Substitutions in an antibody Fv directed at a heavy-metal-associated domain protein

The target was a heavy-metal-associated domain-containing protein from Balneolaceae, possibly a single domain of the full protein. The binder was an antibody Fv. All structures and outcomes described here came from computational prediction and assessment of the interface, not from measurement.

Target sequence: MGSIEVYKTDVEDRVTAKSIVDTIRQSLPNCNPSFDLEDCDKVLRVESLNDEINESKIRNILQDYGYHMENLP

Starting design: VH: QVQLVQSGAEVKKPGSSVKVSCKASGYSIKQFPTHWVRQAPGQGLEWIGWINLLLGATEYNEKFKGKATITADESTNTAYMELSSLRSEDTAVYYCARGAQGIGPRYWGQGTLVTVSS VL: DIQMTQSPSTLSASVGDRVTITCRSSQSLLSSSGKNLLEWYQQKPGKAPKLLIYKAKYLISGVPARFSGSGSGTEFTLTISSLQPDDFATYYCFQAYSSPLTFGQGTKVEVK

Structure prediction before any mutation:
């Protein structure tokens, strides 16, 4: 009974993606993030074990690395 | 929280040197590059250079090569910039700031005024 | 070196005005990934600069929505849709495309 959100991003490389995933896990320990960099939208998928995903915190983490995220339609 | 705290103001004689420190907290200085930027009184911003410990690289604006030396100490989480052979035109506020691969300086120190006068 | 030229150098405005600042670069700032590596900073006297906008158009978290950025290639614009008292400051564009990284000369927005 968790929630899942998916986001379009502009993250390009696996090293940066790994760093972002690790930072999200540290900051939001109930979240399980993963990237699909093969997708044209460079998708970040976030699964939460509870009912809330703190989108503004995740957005700020991406901004710390110089990247942007937006909701997928 | 990310914070950069710089050493205090300095008054120096021409021909001397100064070393400005920039202590980071809330992150490791190995994770993100540290930029140095100066602002002379009443003037705009000038990029001096940066140090990127992850890449093992330091890069300088050509204008400041031979004038500025940028280093860092991971054990104290502190970046440094040394200015040599000081002249009156080196009088400025010097900022350190944290950037990243995809973004320029985002988190800034409070600035260090260096005054060079006889 | 990429030169960054802002216009105007000084702008007199009143609270509520729409303010537009232009920045031109001597070379294209469009990266191979399709992003313009152009940033906008705000600076008030005695304070460090504050990053407002990165990659020409993305707003930093906590920056008011009245700020927006646009443009591509060599010409960029910062817009304040309805100027507030807190917005009287000097604004700088900055290119993060190639070394040496360079700022524009600044645009001072002051009370009319």
């Amino acid at each position: 009974m968790g929630s899942i959100e998916v986001y379009k991003t502009d993250v390009e490389d696996r090293v940066t993606a790994k760093s972002i995933v690790d930072t999200i896990r540290q900051s939001l320990p109930n979240c399980n993030p993963s990237f699909d960099l093969e997708d044209c939208d460079k998708v970040l998928r976030v699964e939460s074990l509870n009912d809330e995903i703190n989108e503004s915190k995740i957005r700020n983490i991406l901004q710390d690395y110089g990247y942007h995220m937006e909701n997928l339609p | 929280q990310v914070q950069l705290v710089q050493s205090g103001a300095e008054v120096k004689k021409p021909g001397s040197s100064v070393k400005v420190s920039c202590k980071a907290s809330g992150y490791s200085i190995k994770q993100f590059p540290t930029h140095w930027v100066r602002q002379a009184p009443g003037q705009g911003l000038e990029w001096i250079g940066w140090i990127n410990l992850l890449l093992g690289a330091t890069e300088y604006n050509e204008k400041f090569k031979g004038k500025a030396t940028i280093t860092a100490d991971e054990s104290t989480n502190t970046a440094y910039m040394e200015l040599s052979s000081l002249r009156s035109e080196d009088t400025a506020v010097y900022y350190c700031a944290r950037g990243a691969q995809g973004i320029g300086p985002r988190y800034w120190g409070q600035g260090t005024l260096v005054t060079v006068s006889s | 070196d990429i030169q960054m030229t802002q216009s105007p150098s000084t702008l007199s405005a009143s609270v509520g005005d729409r303010v537009t600042i232009t920045c031109r670069s001597s070379q294209s700032l469009l990266s191979s990934s399709g992003k313009n590596l152009l940033e906008w900073y705000q600076q008030k006297p005695g304070k460090a600069p504050k990053l407002l906008i990165y990659k020409a158009k993305y707003l930093i978290s906590g920056v008011p929505a009245r700020f927006s950025g646009s443009g591509s290639g060599t010409e960029f614009t910062l817009t304040i849709s309805s100027l507030q008292p807190d917005d009287f400051a000097t604004y700088y564009c900055f290119q993060a495309y190639s070394s040496p990284l360079t700022f524009g000369q600044g645009t001072k927005v002051e009370v009319k």

The site combined helical residues, including N60, Q63, D64 and Y65, with the loop residues D10, E12, G66, Y67 and H68. Binder residues carry H: for the heavy chain or L: for the light chain, and target residues have no prefix. Numbering is sequential along each chain, not by an antibody scheme. Each round was built on, and compared with, the working design, meaning the best design up to that point.

Round 1. H:G102K was combined with L:S31D. In CDR-H3, H:G102 had made a backbone-to-backbone hydrogen bond with Y65, while L:S31 in CDR-L1 had no stable contact. With these substitutions, the binder was predicted to bind the target better, and both were carried forward. In place of the hydrogen bond, H:K102 formed a salt bridge with E12 and lay against G66 and Y67. L:D31 put a negative charge near E12, which would ordinarily be unfavorable. The lysine, with its long stem and positive tip, was therefore the likelier source of the gain, although it was not tested alone.

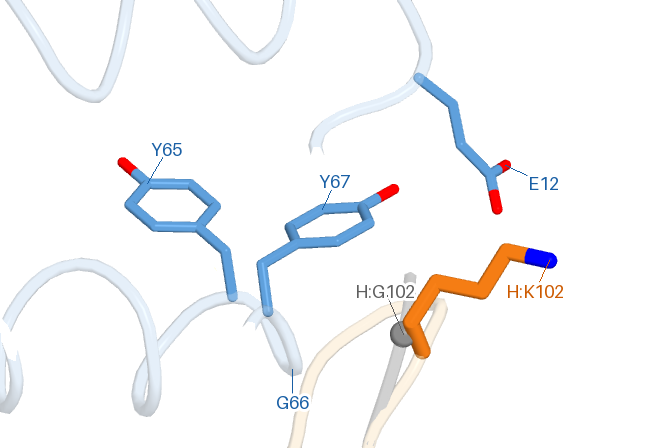
H:G102K beside E12, Y65, G66 and Y67, with the old side chain in gray, the new one in orange and target residues in blue. Here and below, any dashes link polar atoms that lie close in one sampled model; only those that persist from model to model count as bonds in the text.

Round 2. H:L55D was paired with H:R106L. H:L55 in CDR-H2 had no consistent contact, whereas H:R106 in CDR-H3 had a hydrogen bond to N60 and a salt bridge with D64. Relative to the working design, the pair seemed to leave predicted complex formation essentially unaffected, and it was not retained. H:D55 stayed clear of the target, and H:L106 only grazed Q63 and D64. L:L59 and L:S61 each lost a hydrogen bond to Q63, but H:R98 gained one to the D64 backbone and L:I60 settled against Q63. These gains may have offset the losses.

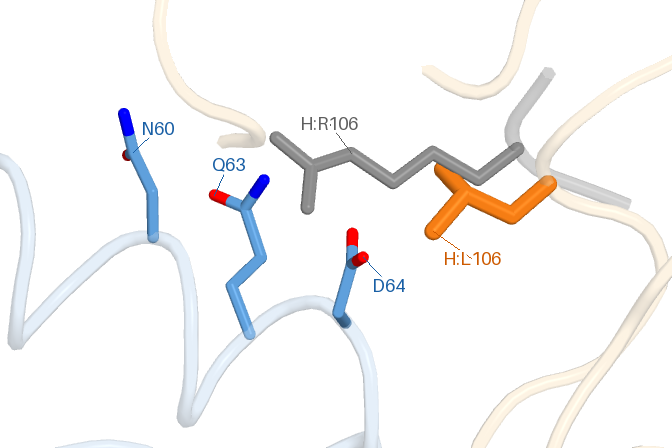
H:R106L with N60, Q63 and D64.

Round 3. H:F32M and L:Y58E replaced aromatic residues that had rested against the target, H:F32 (CDR-H1) on D64 and Y65, and L:Y58 (CDR-L2) on H68. Once they were introduced, the Fv became a far weaker binder in the prediction and was set aside. No reliable binding arrangement emerged, so new contacts could not be assigned. Losing flat packing surfaces on both chains was a plausible cause.

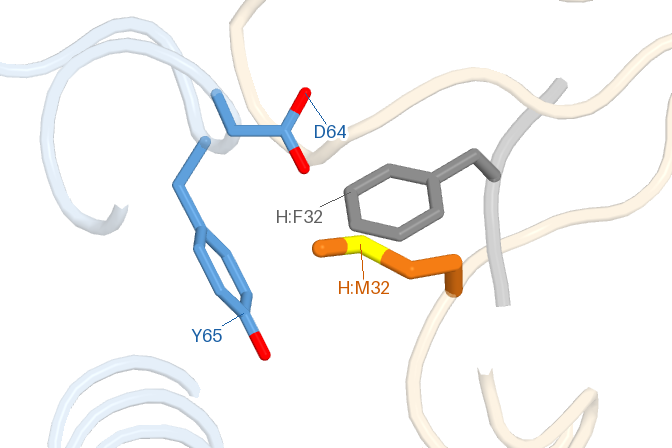
H:F32M with D64 and Y65.

Round 4. H:R106P and H:Y107M altered neighboring CDR-H3 residues. The arginine had bonded to N60 and D64, and the tyrosine had both packed against and hydrogen-bonded to D64. The variant was classed as strongly affinity-reducing by prediction and was dropped. It could not be placed on the target with confidence. Neither new side chain can donate a hydrogen bond to a carboxylate, and proline may also have distorted the loop.

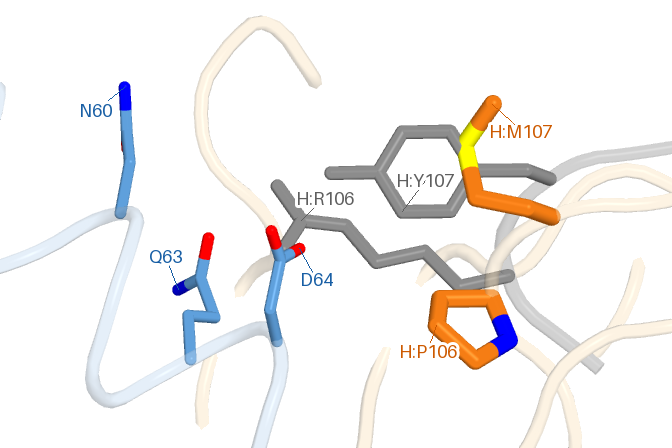
H:R106P and H:Y107M with N60, Q63 and D64.

Round 5. L:Y58N and L:I60L both fell in CDR-L2, where the tyrosine had lain against H68 and the isoleucine had only brushed Q63. In their presence, predicted binding appeared greatly diminished, and the working design stood. The modelled orientation was too uncertain to interpret. Since isoleucine to leucine is a conservative change, loss of the ring beside H68 was the more likely explanation.

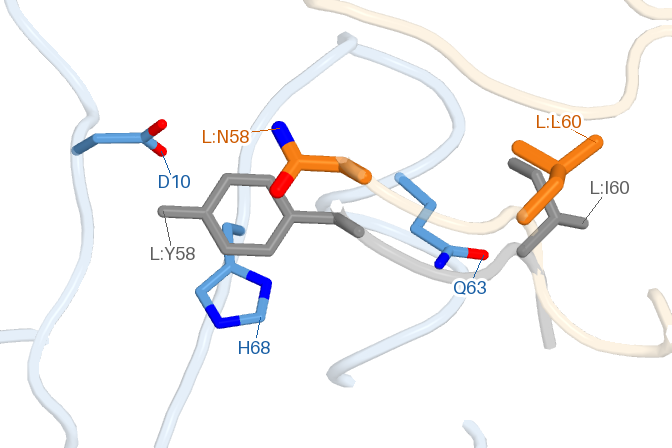
L:Y58N and L:I60L with D10, Q63 and H68.

Round 6. H:R98Y was combined with L:Y54F. H:R98 in CDR-H3 had formed a salt bridge with D64. The framework residue L:Y54 had packed against Q63, G66 and Y67 and hydrogen-bonded to the Y67 backbone. With this pair, the binder was expected to bind about equally well, and the pair was not adopted. H:Y98 made no lasting contact, while L:F54 lost the hydrogen bond but kept the packing and extended it to H68. Hydrogen bonds appeared from H:Q31 to Y65 and from H:R106 to the N60 backbone, and L:I60 packed against Q63. The salt bridge and the hydroxyl thus seemed dispensable when other contacts compensated.

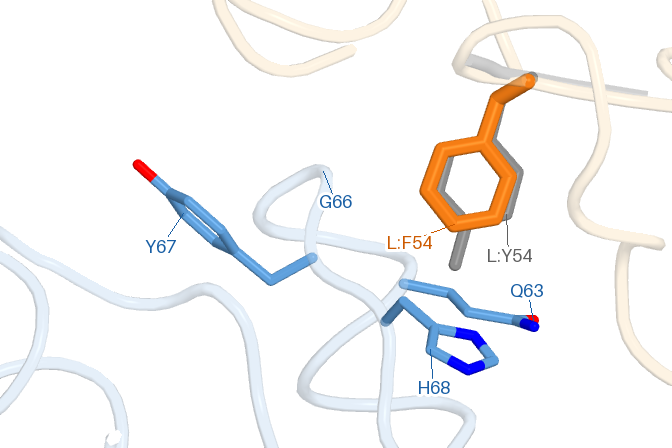
L:Y54F with Q63, G66, Y67 and H68.

Round 7. L:Y58S and L:I60T placed small polar residues where the tyrosine had met H68 and the isoleucine had skimmed Q63. Compared with the working design, they seemed to disfavor complex formation heavily in the prediction, and they were discarded. No dependable model of the complex was obtained. Serine offers a hydroxyl but neither the reach nor the surface of tyrosine, which again pointed to the ring, though the threonine may have contributed.

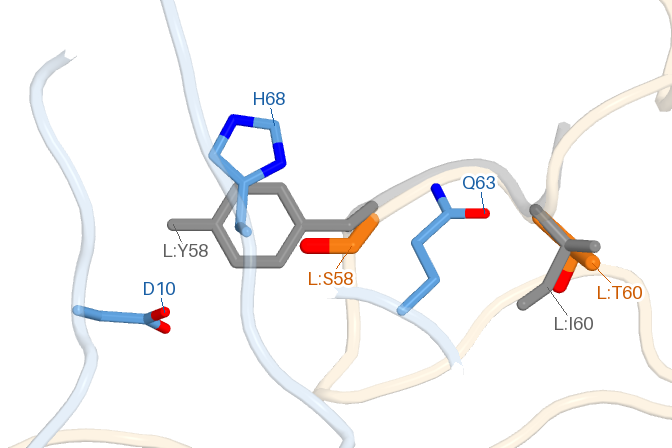
L:Y58S and L:I60T laid onto the earlier design's pose, with D10, Q63 and H68.

Round 8. H:P33L in CDR-H1 and L:A96I in CDR-L3 changed residues that had no persistent contact with the target. Once they were introduced, the Fv became a tighter binder according to the prediction, and both entered the working design. Neither new side chain engaged the target, but L:K35 gained a salt bridge with D10. The larger hydrophobic residues may have adjusted how the loops were supported, an effect that the direct contacts could not confirm.

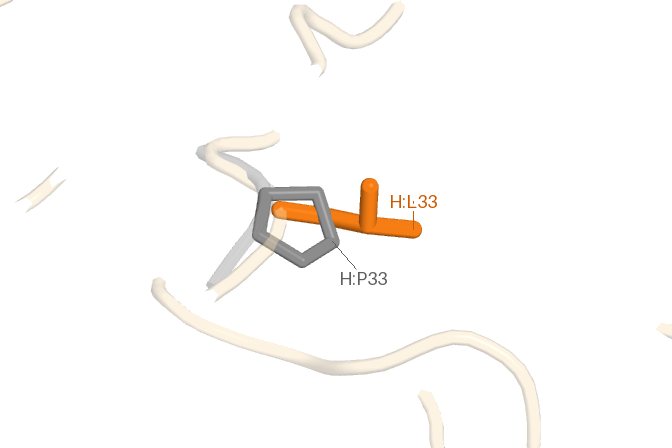
H:P33L, with no target residue close enough to be drawn.

Round 9. H:R106F was paired with L:I60L. The arginine had bonded to N60 and D64, and the isoleucine had been in marginal contact with Q63. The predicted classification was affinity-reducing, and the pair was not kept. H:F106 packed against D64 without replacing the polar bonds, and L:L60 packed against Q63. L:Y54 lost its packing on Y67, and L:L59 its backbone hydrogen bond to Q63. The new nonpolar contacts apparently did not cover these losses. L:I60L was compatible with a defined complex here, which further implicated L:Y58N in round 5.

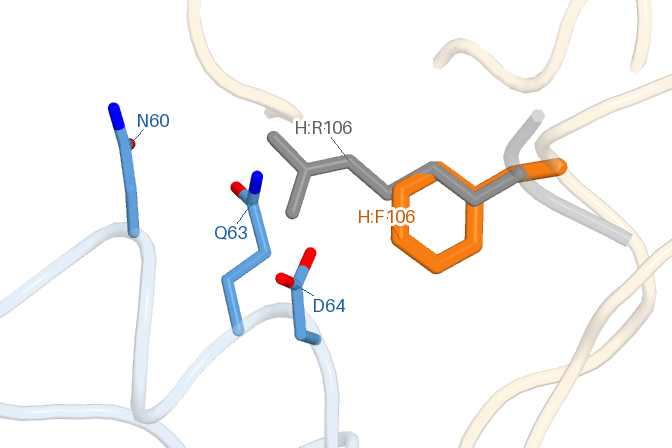
H:R106F with N60, Q63 and D64.

Round 10. H:R106L was tried with L:K35Y. H:R106 had held N60 and D64, while L:K35 in CDR-L1 had packed against D10 and formed a salt bridge with it. In the presence of this pair, modelled binding appeared diminished, and the working design was unchanged. H:L106 merely packed against D64, and L:Y35 kept the D10 packing but offered a neutral hydrogen bond in place of the salt bridge. Packing was gained by H:I103 on Y65 and L:I60 on Q63 but lost by L:Y54 on Y67, and L:L59 and L:S61 each lost a hydrogen bond to Q63. Because H:R106L had been tolerated in round 2, suspicion fell on losing the lysine, alone or together with the arginine, although the background also differed.

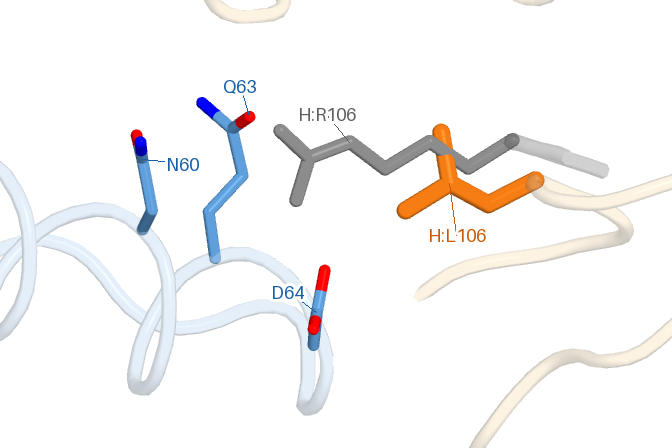
H:R106L beside N60, Q63 and D64.

Round 11. H:F32L was combined with L:S33R. H:F32 had covered D64 and Y65, and L:S33 in CDR-L1 had hydrogen-bonded to E12. With these substitutions, the binder was predicted to bind worse, and neither was carried forward. H:L32 reached Y65 but not D64. L:R33 packed against E12 and formed a salt bridge with it, H:R106 gained a hydrogen bond to the N60 backbone, and L:I60 packed against Q63. The decline despite these additions suggested that leucine was a poor stand-in for the ring, or that the bulky arginine carried a cost of its own.

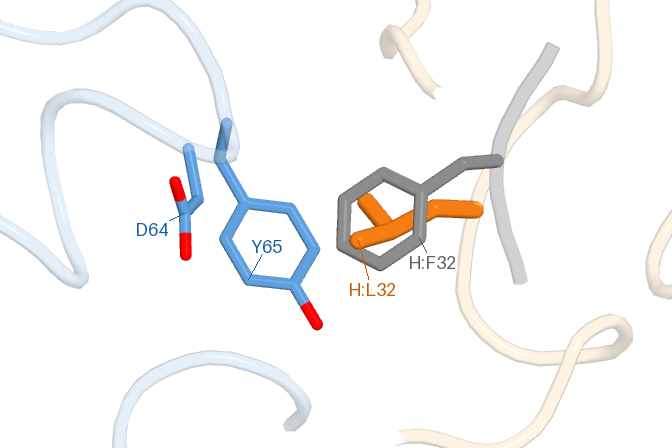
H:F32L with D64 and Y65.

Round 12. H:K102Q and L:K35N exchanged lysines for neutral amides. In the working design at this stage, H:K102 lay against G66 and Y67, and L:K35 packed and paired with D10. Relative to that design, the substitutions seemed to disfavor predicted complex formation, and both lysines stayed. H:Q102 preserved the packing, but the shorter L:N35 scarcely reached D10. The lost D10 contact was the clearest explanation, and reduced positive charge near this acidic loop may have added to it.

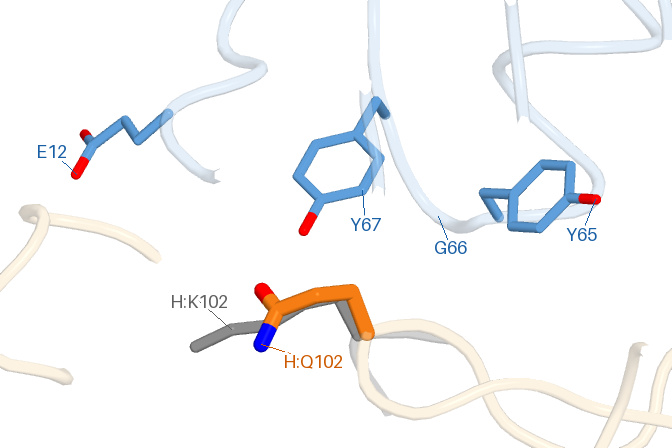
H:K102Q with E12, Y65, G66 and Y67.

Round 13. H:F32R and L:Y58L replaced the phenylalanine that lay on D64 and Y65 and the tyrosine that lay on H68. Once they were introduced, the Fv became a much weaker predicted binder, and the pair was rejected. No convincing placement on the target was found. A positive charge near D64 and an aliphatic group near H68 apparently could not jointly replace the rings, though their separate effects remained unknown.

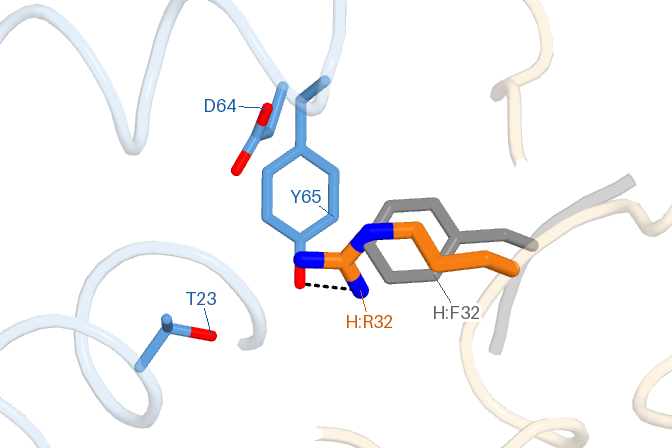
H:F32R with T23, D64 and Y65.

Round 14. L:K55R and L:S61Q were both in CDR-L2. L:K55 had a salt bridge with D10 and a hydrogen bond to the G66 backbone, and L:S61 had hydrogen-bonded to Q63 through both backbone and side chain. The variant was classed as roughly affinity-neutral by prediction and was not taken up. L:R55 reproduced the lysine's contacts. L:Q61 kept the backbone bond to Q63 and traded the other for packing on S56 and a hydrogen bond to its backbone. L:K35 moved its salt bridge from D10 to E12 and packed against Y67. These exchanges appeared to be of similar value.

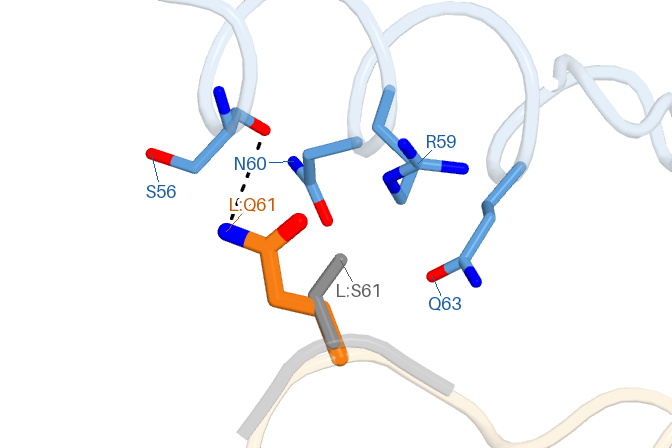
L:S61Q with S56, R59, N60 and Q63.

Round 15. H:L54K was paired with L:S33V. H:L54 in CDR-H2 had no regular contact, and L:S33 had hydrogen-bonded to E12. In the presence of these substitutions, predicted binding appeared enhanced, and both were retained. H:K54 only just reached V15, and L:V33 gave up the hydrogen bond for a faint contact with E12. These contacts did not explain the gain, although added positive charge may have suited the acidic target.

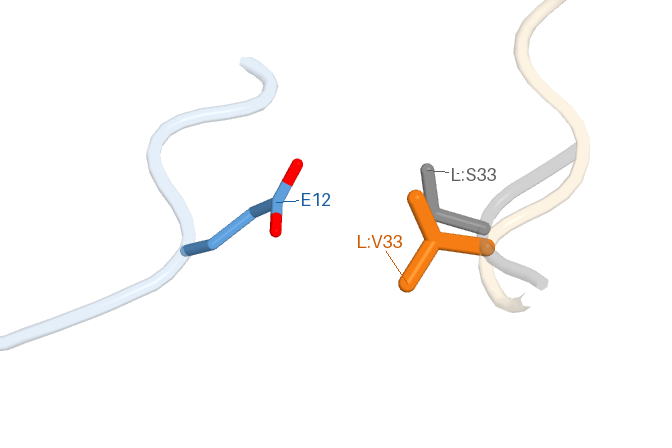
L:S33V with E12.

The round 15 design was the best overall, with a confidently modelled interface and far better predicted binding than the start. It carried H:P33L, H:L54K, H:G102K, L:S31D, L:S33V and L:A96I.

Final design: VH: QVQLVQSGAEVKKPGSSVKVSCKASGYSIKQFLTHWVRQAPGQGLEWIGWINLKLGATEYNEKFKGKATITADESTNTAYMELSSLRSEDTAVYYCARGAQKIGPRYWGQGTLVTVSS VL: DIQMTQSPSTLSASVGDRVTITCRSSQSLLDSVGKNLLEWYQQKPGKAPKLLIYKAKYLISGVPARFSGSGSGTEFTLTISSLQPDDFATYYCFQIYSSPLTFGQGTKVEVK

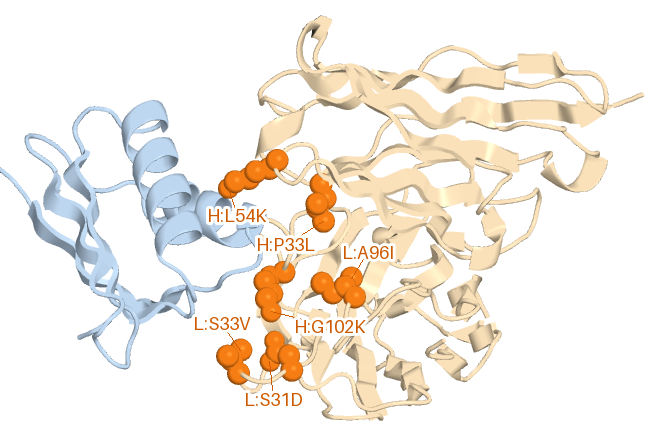
The final complex, with the target in pale blue, the binder in pale orange and side chains that differ from the start as orange spheres.

The predictions favored aromatic rings along the target stretch from Q63 to H68: H:F32 on D64 and Y65, L:Y58 on H68, and tyrosine or phenylalanine at L:54 across Q63, G66 and Y67. Around the acidic residues, they favored long, positive side chains, with L:K35 at D10, H:K102 at E12 and Y67, and lysine or arginine at L:55 by the G66 backbone. D64 was held by H:R98, H:R106 and H:Y107, and Q63 by hydrogen bonds from L:L59 and L:S61. Either arginine could be lost in one pairing without a clear predicted penalty, but no replacement of H:R106 brought a gain. Larger hydrophobic residues at H:33 and L:96 were favored together, without direct contact.

The changes to avoid were nonaromatic residues at L:58 or H:32, neutral residues at L:35, and the combined replacement of H:R106 and H:Y107. Every variant lacking L:Y58 was predicted to bind far worse. Because substitutions were always made in pairs, these preferences for individual positions remained inferences.